Target, a bacterial type II toxin-antitoxin system toxin of the RelE/ParE family: MTYSLRIKASAARELARVDKSQKMRLVLAVDRLTENPHRGQQLKGELTGLRRIRVGDYRVIYEIDAGRLVVLVIRVGHRREIYRR

Starting binder, a nanobody: EVQLLESGGGEVQPGGSLRLSCAASGFTLSYYTMSWYRQAPGKQREWVSTINPDGSTRYAESVKGRFTISRDNAKNTLYLQMSSLRAEDTAVYYCAKELTFKIEDGPPRLTLLYWGQGTLVTVKP

Modelled complex:
């Protein structure tokens, strides 16, 4: 059983700005979450309930909706920029 | 890590048959939409066939009735059985995994393709 992938429109725009070579790395890493969504680090504080994976200098913040079997990508960005909002 | 490795290409006479294989690693092949594409010298890569997780299949009009896409879930391998081959089928054939995200505010989807290295099929004139 696998999860389906969803992405917030804002995160899709963030992903679109990533260089082509790094974009494929990011997308492949996110796609692996469909079989193992809990592999990302659980976040705390203001981001409680969200998870993160690291892909080189990039980070992907996502949410697991186990009831709908959905992985929702919330943010995509460089490690220095992703927490500014 | 996701990897796709195509094999089974070679030279064949017109009317001949070949079976292409695509060994997948790093993911469970049967969970995803998988496709074959081909690229003839000097031409754009074109879609050939697709198999969906539910097992349903689709074919390009130019290959219907001659090519069959299938998979062996135990071997995590995708196949393309080609028969009645023609000179126009000469191409590098690529296995492709669909990477699809549904955008929260509805269609359209974001779809990207991950490709293998390809295997060359040559149908002699």

The site comprised a target strand (Leu5 to Ile7) and a helical surface (Lys23 to Glu35). The binder's CDR3 loop paired with the strand's backbone and covered target Val27 and Leu28, while CDR1 hydrogen-bonded to target Thr34 and Glu35. Numbering is sequential along each chain, not by an antibody scheme. All structures and binding outcomes here were computed rather than measured.

## Design 1

K102R, D105N and R109A altered CDR3. Binder Lys102 made backbone hydrogen bonds with target Leu5 and Ile7, Asp105 grazed target Ala9, and Arg109 had no stable partner. Predictions suggested that the substitutions might leave the binder about as potent as the starting design, which remained the working design. Binder Arg102 kept the backbone bonds, probably preserving what mattered.

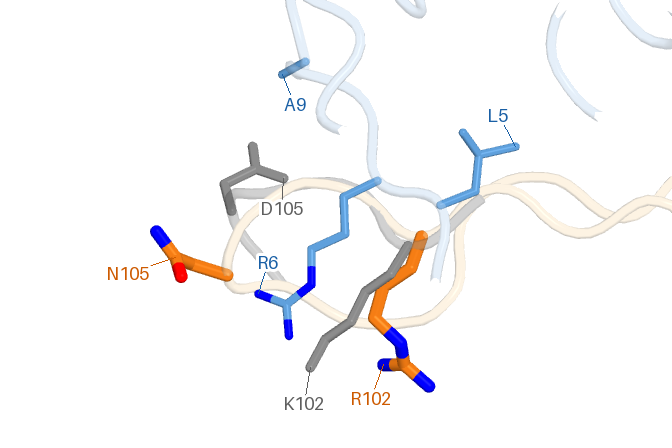
K102R and D105N near target Leu5, Arg6 and Ala9, with old side chains gray, new ones orange and target residues blue. These views use one predicted model apiece and draw its polar contacts as dashes; some don't hold up in repeat predictions, and the text doesn't count them.

## Design 2

L99Y replaced a leucine resting on target Val27, Leu28 and Asp31, and E104Y a glutamate contacting target Ile7 and Leu72. Our model estimated that the pair diminished binding. No reliable pose emerged, so crowding by either ring remained conjecture.

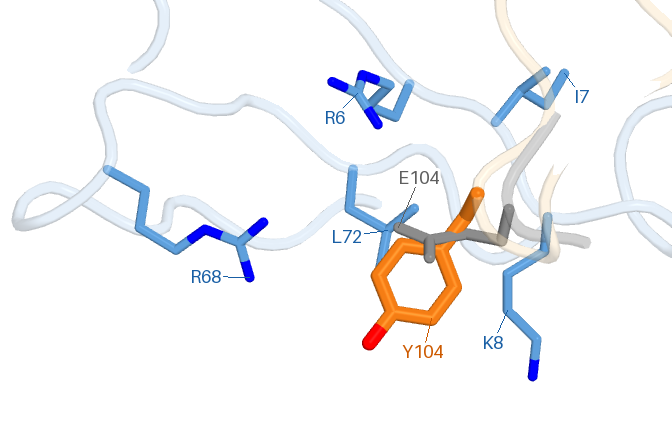
E104Y beside target Arg6, Ile7, Lys8 and Leu72.

## Design 3

L99I, F101I and K102R came together. Binder Leu99 lay on the helix, Phe101 touched target Leu5, Ile7, Val27 and Val30, and Lys102 paired with the strand. If so substituted, the binder was predicted to bind better, and this became the working design. Binder Ile99 and Arg102 kept their predecessors' contacts, Ile101 settled against target Leu5, Arg6 and Ile7, and binder Val2 reached target Arg32. Beta-branched isoleucine favors an extended backbone and may have supported strand pairing, though its contribution was not isolated.

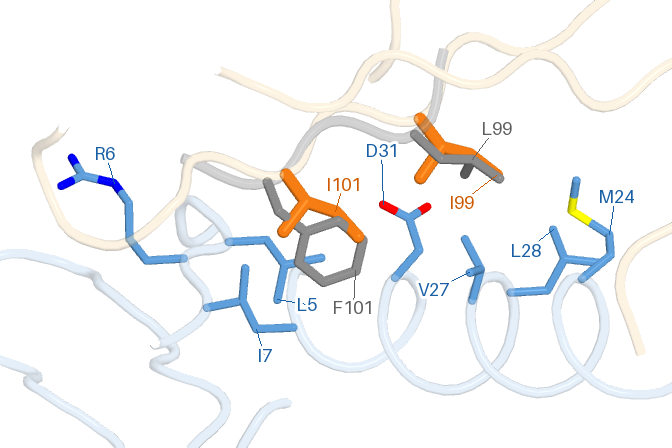
F101I and L99I among target Leu5, Ile7, Val27, Leu28 and Asp31.

## Design 4

Y32R, I101L and D105T replaced, respectively, a tyrosine hydrogen-bonded to target Thr34 and Glu35, the isoleucine against the strand, and an aspartate now salt-bridged to target Arg6 and Arg68. The variant was expected to bind less avidly than the working design. Binder Arg32 formed salt bridges with target Asp31 and Glu35, but Thr105 lost the aspartate's bridges and Leu101 no longer touched target Arg6. These losses may have outweighed the gains.

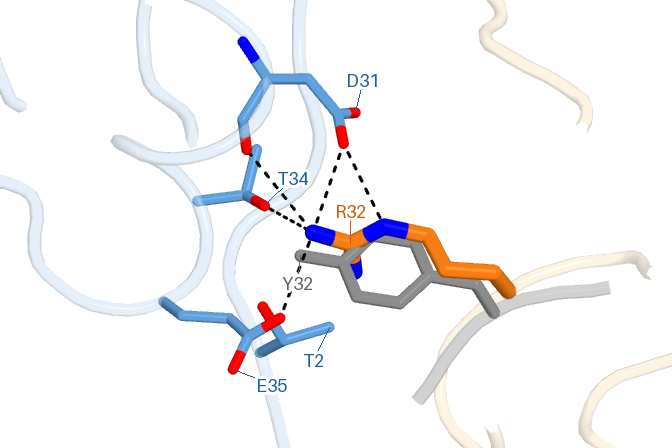
Y32R near target Thr2, Asp31, Thr34 and Glu35.

## Design 5

I101K, R102V and E104V changed residues lying along target Leu5 to Ala9. Their modelled effect on target engagement was a large reduction. The binder could not be placed with confidence; a charged lysine facing target Leu5 and Ile7 was one plausible cause.

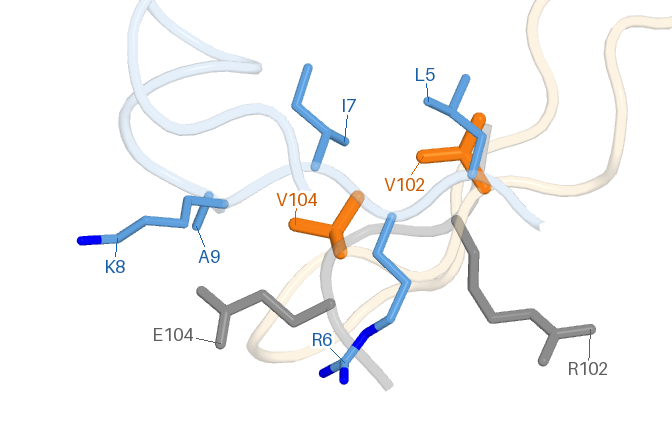
R102V and E104V along target Leu5 to Ala9.

## Design 6

Y31Q, E104W and D105I spanned two loops. Binder Tyr31 rested on target Thr2 and Glu35, Glu104 hydrogen-bonded to the strand, and Asp105 paired with target Arg6 and Arg68. Were the binder to take on these substitutions, the predicted result would be a severe loss of binding. No dependable structure was available to explain it, although removing two acids beside basic target residues may have contributed.

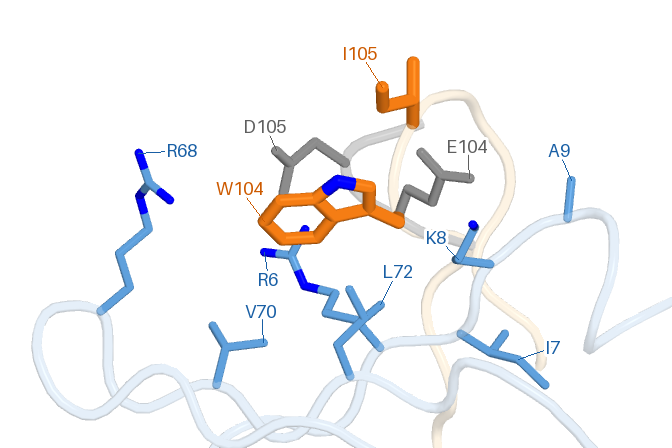
E104W and D105I near target Arg6, Lys8, Arg68 and Leu72.

## Design 7

F27Y, I99W and I103L replaced residues that, respectively, brushed target Glu35, sat on the helix, and touched target Ala9 and Ala12. Modelling suggested they might render the binder far less potent than the working design. The pose was uncertain, but tryptophan may have been too large for the space beside target Val27 and Leu28.

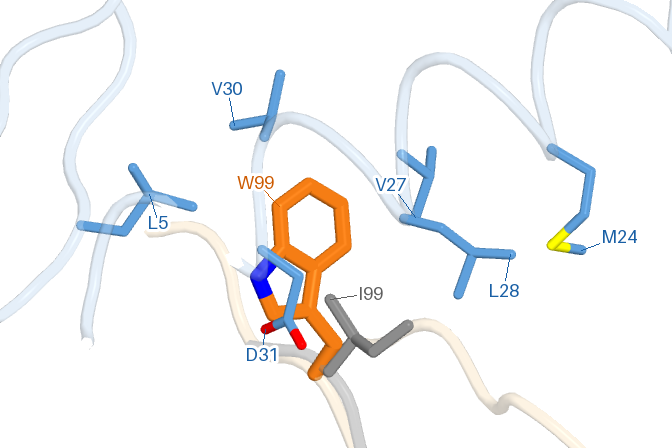
I99W among target Met24, Val27, Leu28 and Asp31.

## Design 8

Y31Q, I99N and E104R altered contacts with target Thr2 and Glu35, the helix around Val27, and the strand, respectively. Our model estimated that they greatly diminished binding. It found no convincing arrangement. Polar asparagine may have suited the hydrophobic helix poorly, and arginine may have been repelled by target Arg6 and Lys8.

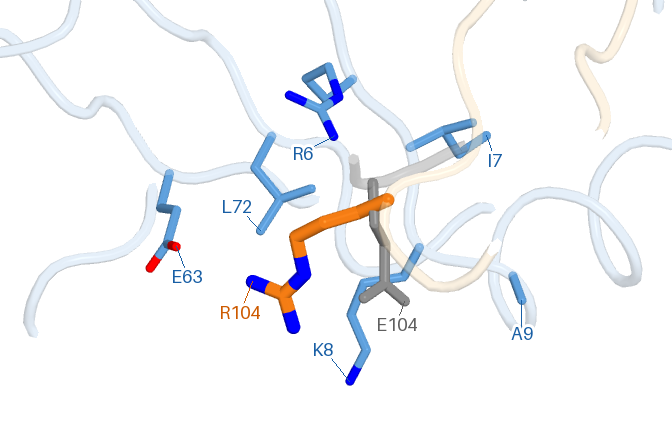
E104R near target Arg6, Lys8, Glu63 and Leu72.

## Design 9

T100I changed a threonine that skimmed target Leu5, and E104V the glutamate hydrogen-bonded to target Arg6, Ile7 and Ala9. If both were made, the binder was predicted to bind about equally well, so neither was kept. Binder Ile100 remained peripheral, while Val104 lay against target Arg6 and Ile7 and retained the backbone bond to Ile7. Packing may have compensated for the lost hydrogen bonds.

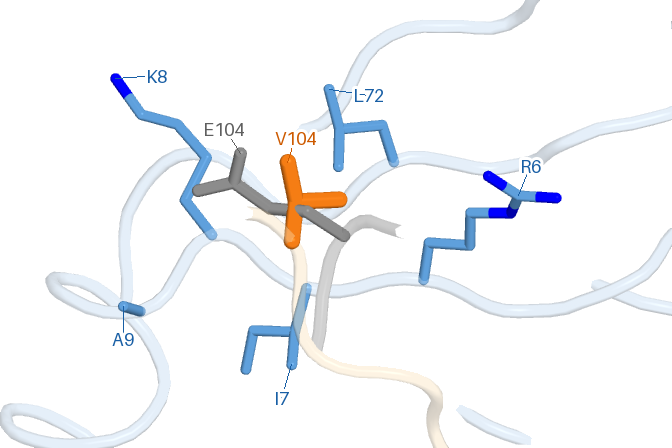
E104V beside target Arg6 to Ala9 and Leu72.

## Design 10

I99A and I103L replaced isoleucines touching target Val27, Leu28 and Asp31, and target Ala9 and Ala12, respectively. The variant was expected to bind less avidly than the working design. Binder Ala99 reached only target Asp31, and Leu103 only target Ala9, suggesting that lost hydrophobic contact was the cost.

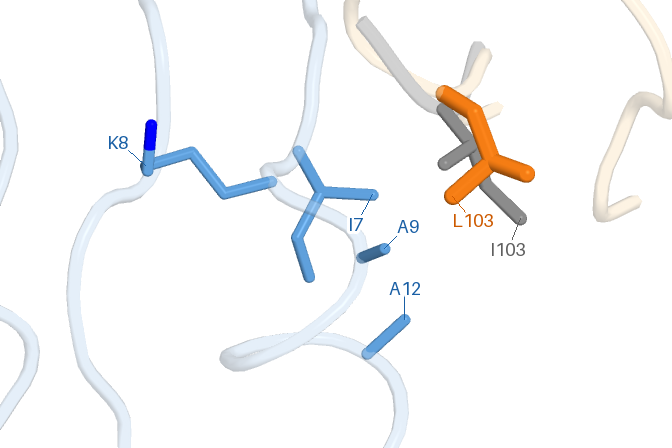
I103L near target Ile7, Ala9 and Ala12.

## Design 11

E104V and D105N removed the glutamate along the strand and the aspartate paired with target Arg6 and Arg68. Computed target engagement was comparable to that of the working design, which was retained. Binder Val104 kept its backbone bond to target Ile7, whereas Asn105 made no lasting contact. The aspartate's salt bridges therefore seemed dispensable here, weakening their loss as an explanation for design 4.

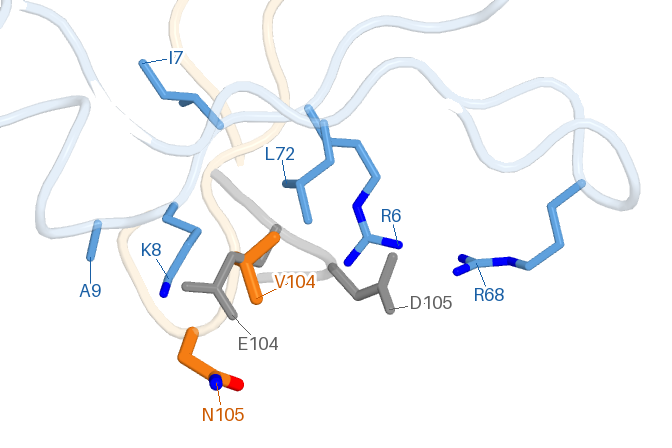
E104V and D105N near target Arg6, Ile7 and Arg68.

## Design 12

I99D, R102Y and D105Q changed the helix-facing isoleucine, the strand-paired arginine and the salt-bridged aspartate. Were the binder to adopt them, a large loss of binding would be expected. No trustworthy pose resulted. Aspartate at binder position 99 would face hydrophobic residues and the like charge of target Asp31, a probable mismatch.

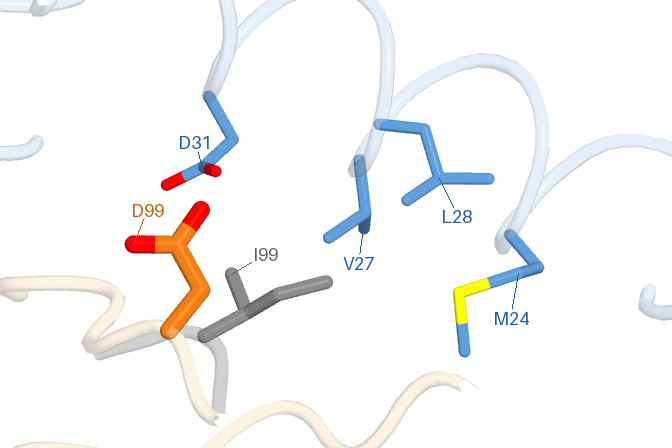
I99D, overlaid on the working design's pose, near target Val27, Leu28 and Asp31.

## Design 13

Y31E replaced the tyrosine on target Thr2 and Glu35, while R102V and E104L changed strand-paired residues. The prediction was that they might render the binder less potent than the working design. Backbone pairing survived, and binder Leu104 touched target Lys8 and Leu72. However, binder Val102 lost contact with target Arg6, and binder Glu31 with target Glu35, the latter perhaps through charge repulsion.

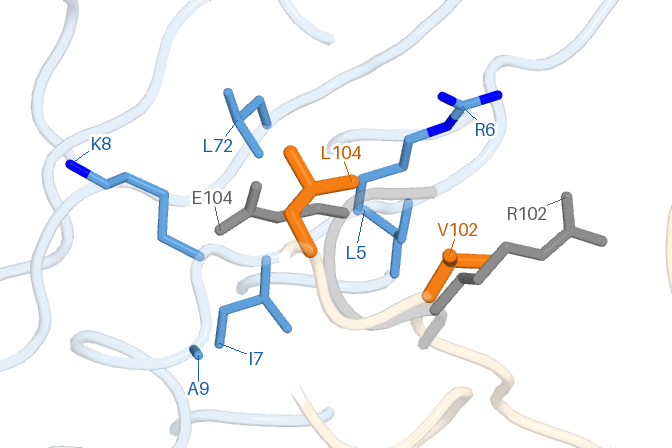
E104L and R102V along target Leu5 to Ala9 and Leu72.

## Design 14

F27Y and I99Y replaced a phenylalanine just reaching target Glu35 and the isoleucine on target Val27, Leu28 and Asp31. Our model estimated that they sharply diminished binding. The binding geometry was unresolved, as in every design with an aromatic residue at binder position 99, consistent with limited room there.

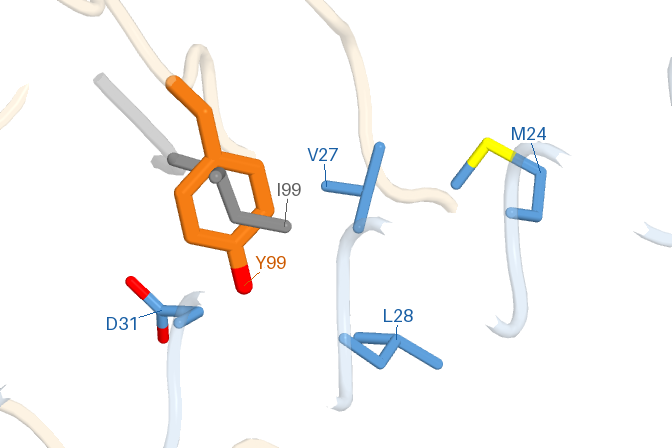
I99Y among target Met24, Val27, Leu28 and Asp31.

## Design 15

F27Y, T28A and R102E were combined. Binder Phe27 grazed target Glu35, binder Thr28 hydrogen-bonded to it, and Arg102 lay against the like-charged target Arg6. If so changed, the binder was predicted to bind worse. Binder Tyr27 met target Arg32, Glu102 kept the strand pairing, and Glu104 gained a salt bridge to target Arg6, but Ala28 lost the hydrogen bonds. Weaker CDR1 anchoring may have outweighed the better charge match.

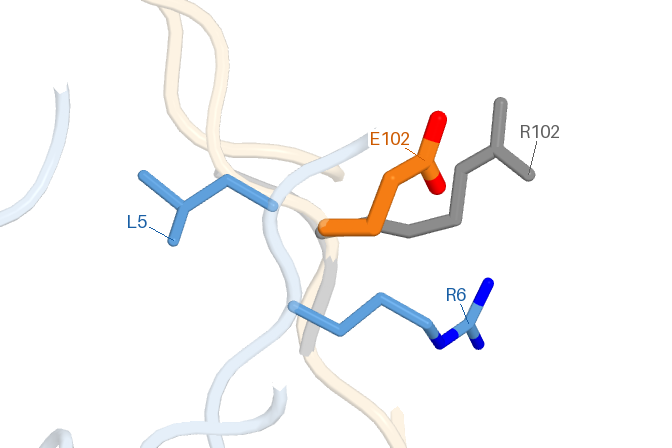
R102E beside target Leu5 and Arg6.

## Design 16

Y31Q and Y114I removed tyrosines resting on target Thr2 and Glu35, and target Met24 and Leu28, respectively. The variant was expected to bind less avidly than the working design. The binder shifted: its Ile114 met target Val27, Leu28 and Asp31, its Gln31 had no consistent partner, and its Val2 left the helix. Despite new CDR3 contacts with target Ile7 and Leu15, one or both rings seemed important for seating the binder.

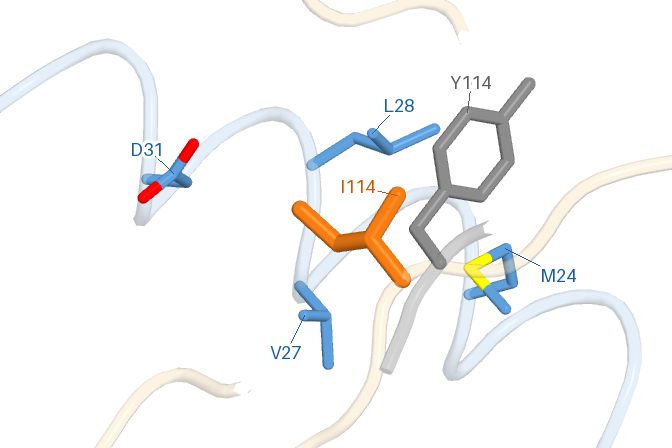
Y114I near target Met24, Val27, Leu28 and Asp31.

## Design 17

I101L and R102A changed neighbors contacting target Leu5, Arg6 and Ile7. Their predicted effect was reduced target engagement relative to the working design. Binder Ala102 kept the backbone bonds and still touched target Arg6, which Leu101 again failed to reach. Leucine and alanine may also have favored an extended backbone less than the residues they replaced.

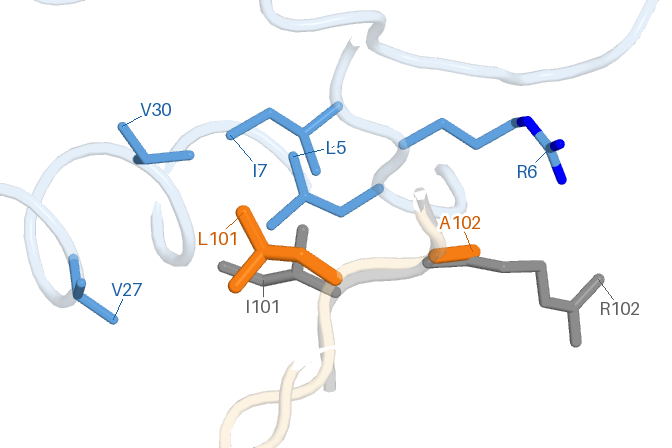
R102A and I101L near target Leu5, Arg6, Ile7 and Val27.

## Design 18

E104V replaced the glutamate along target Arg6 to Ala9, and L112F a leucine touching only target Val27. Were the binder to take on both, the predicted result would be a large improvement in binding, and this became the working design. Binder Phe112 spread across target Lys23, Met24 and Val27. Binder Val104 kept its backbone bond and, with Ile103, packed against target Ile7, although Ile99 lost contact with target Leu28. Because designs 9 and 11 carried E104V with little effect, the ring's broader coverage probably drove the gain, but L112F was never tested alone.

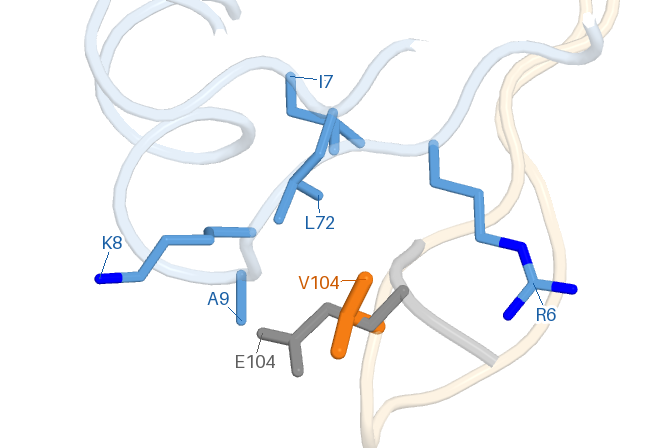
E104V beside target Arg6, Ile7, Lys8, Ala9 and Leu72.

## Final design and target preferences

Design 18 was the best overall, carrying L99I, F101I, K102R, E104V and L112F. It was predicted to bind far better than the starting design, with moderate confidence in the modelled interface.

Final sequence: EVQLLESGGGEVQPGGSLRLSCAASGFTLSYYTMSWYRQAPGKQREWVSTINPDGSTRYAESVKGRFTISRDNAKNTLYLQMSSLRAEDTAVYYCAKEITIRIVDGPPRLTFLYWGQGTLVTVKP

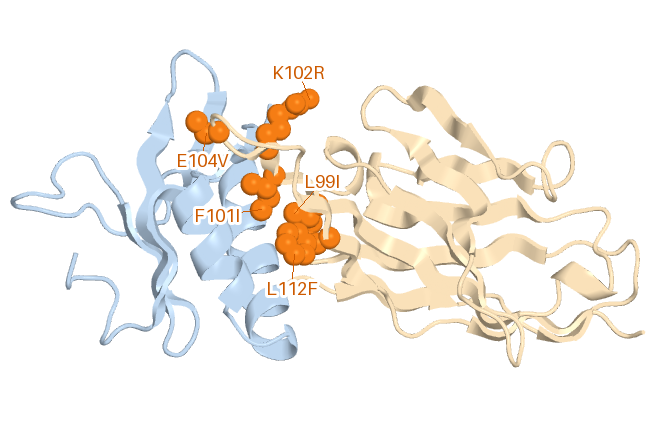
The final complex, with the target pale blue, the binder pale orange and substituted side chains as orange spheres.

The predictions favored a binder that paired its CDR3 backbone with target Leu5 and Ile7 and covered the helix with hydrophobic side chains. Along the strand, they favored isoleucine at binder positions 101 and 103, arginine or lysine at 102, and valine or glutamate at 104. Against the helix, they favored a medium aliphatic residue at binder position 99 and aromatic rings at 112 and 114. The best design also retained binder Thr28, Tyr31 and Tyr32 around target Glu35, and the salt bridge from binder Lys97 to target Asp31. Binder positions 100, 105 and 109 appeared to tolerate some change.

The predictions disfavored designs with aromatic, polar or very small residues at binder position 99, leucine or lysine at 101, nonbasic residues at 102, leucine at 103, or substitutions at the CDR1 contacts. Since substitutions always came in combination, these preferences remained inferences. Overall, well-fitted hydrophobic packing around intact backbone pairing appeared more valuable than added salt bridges.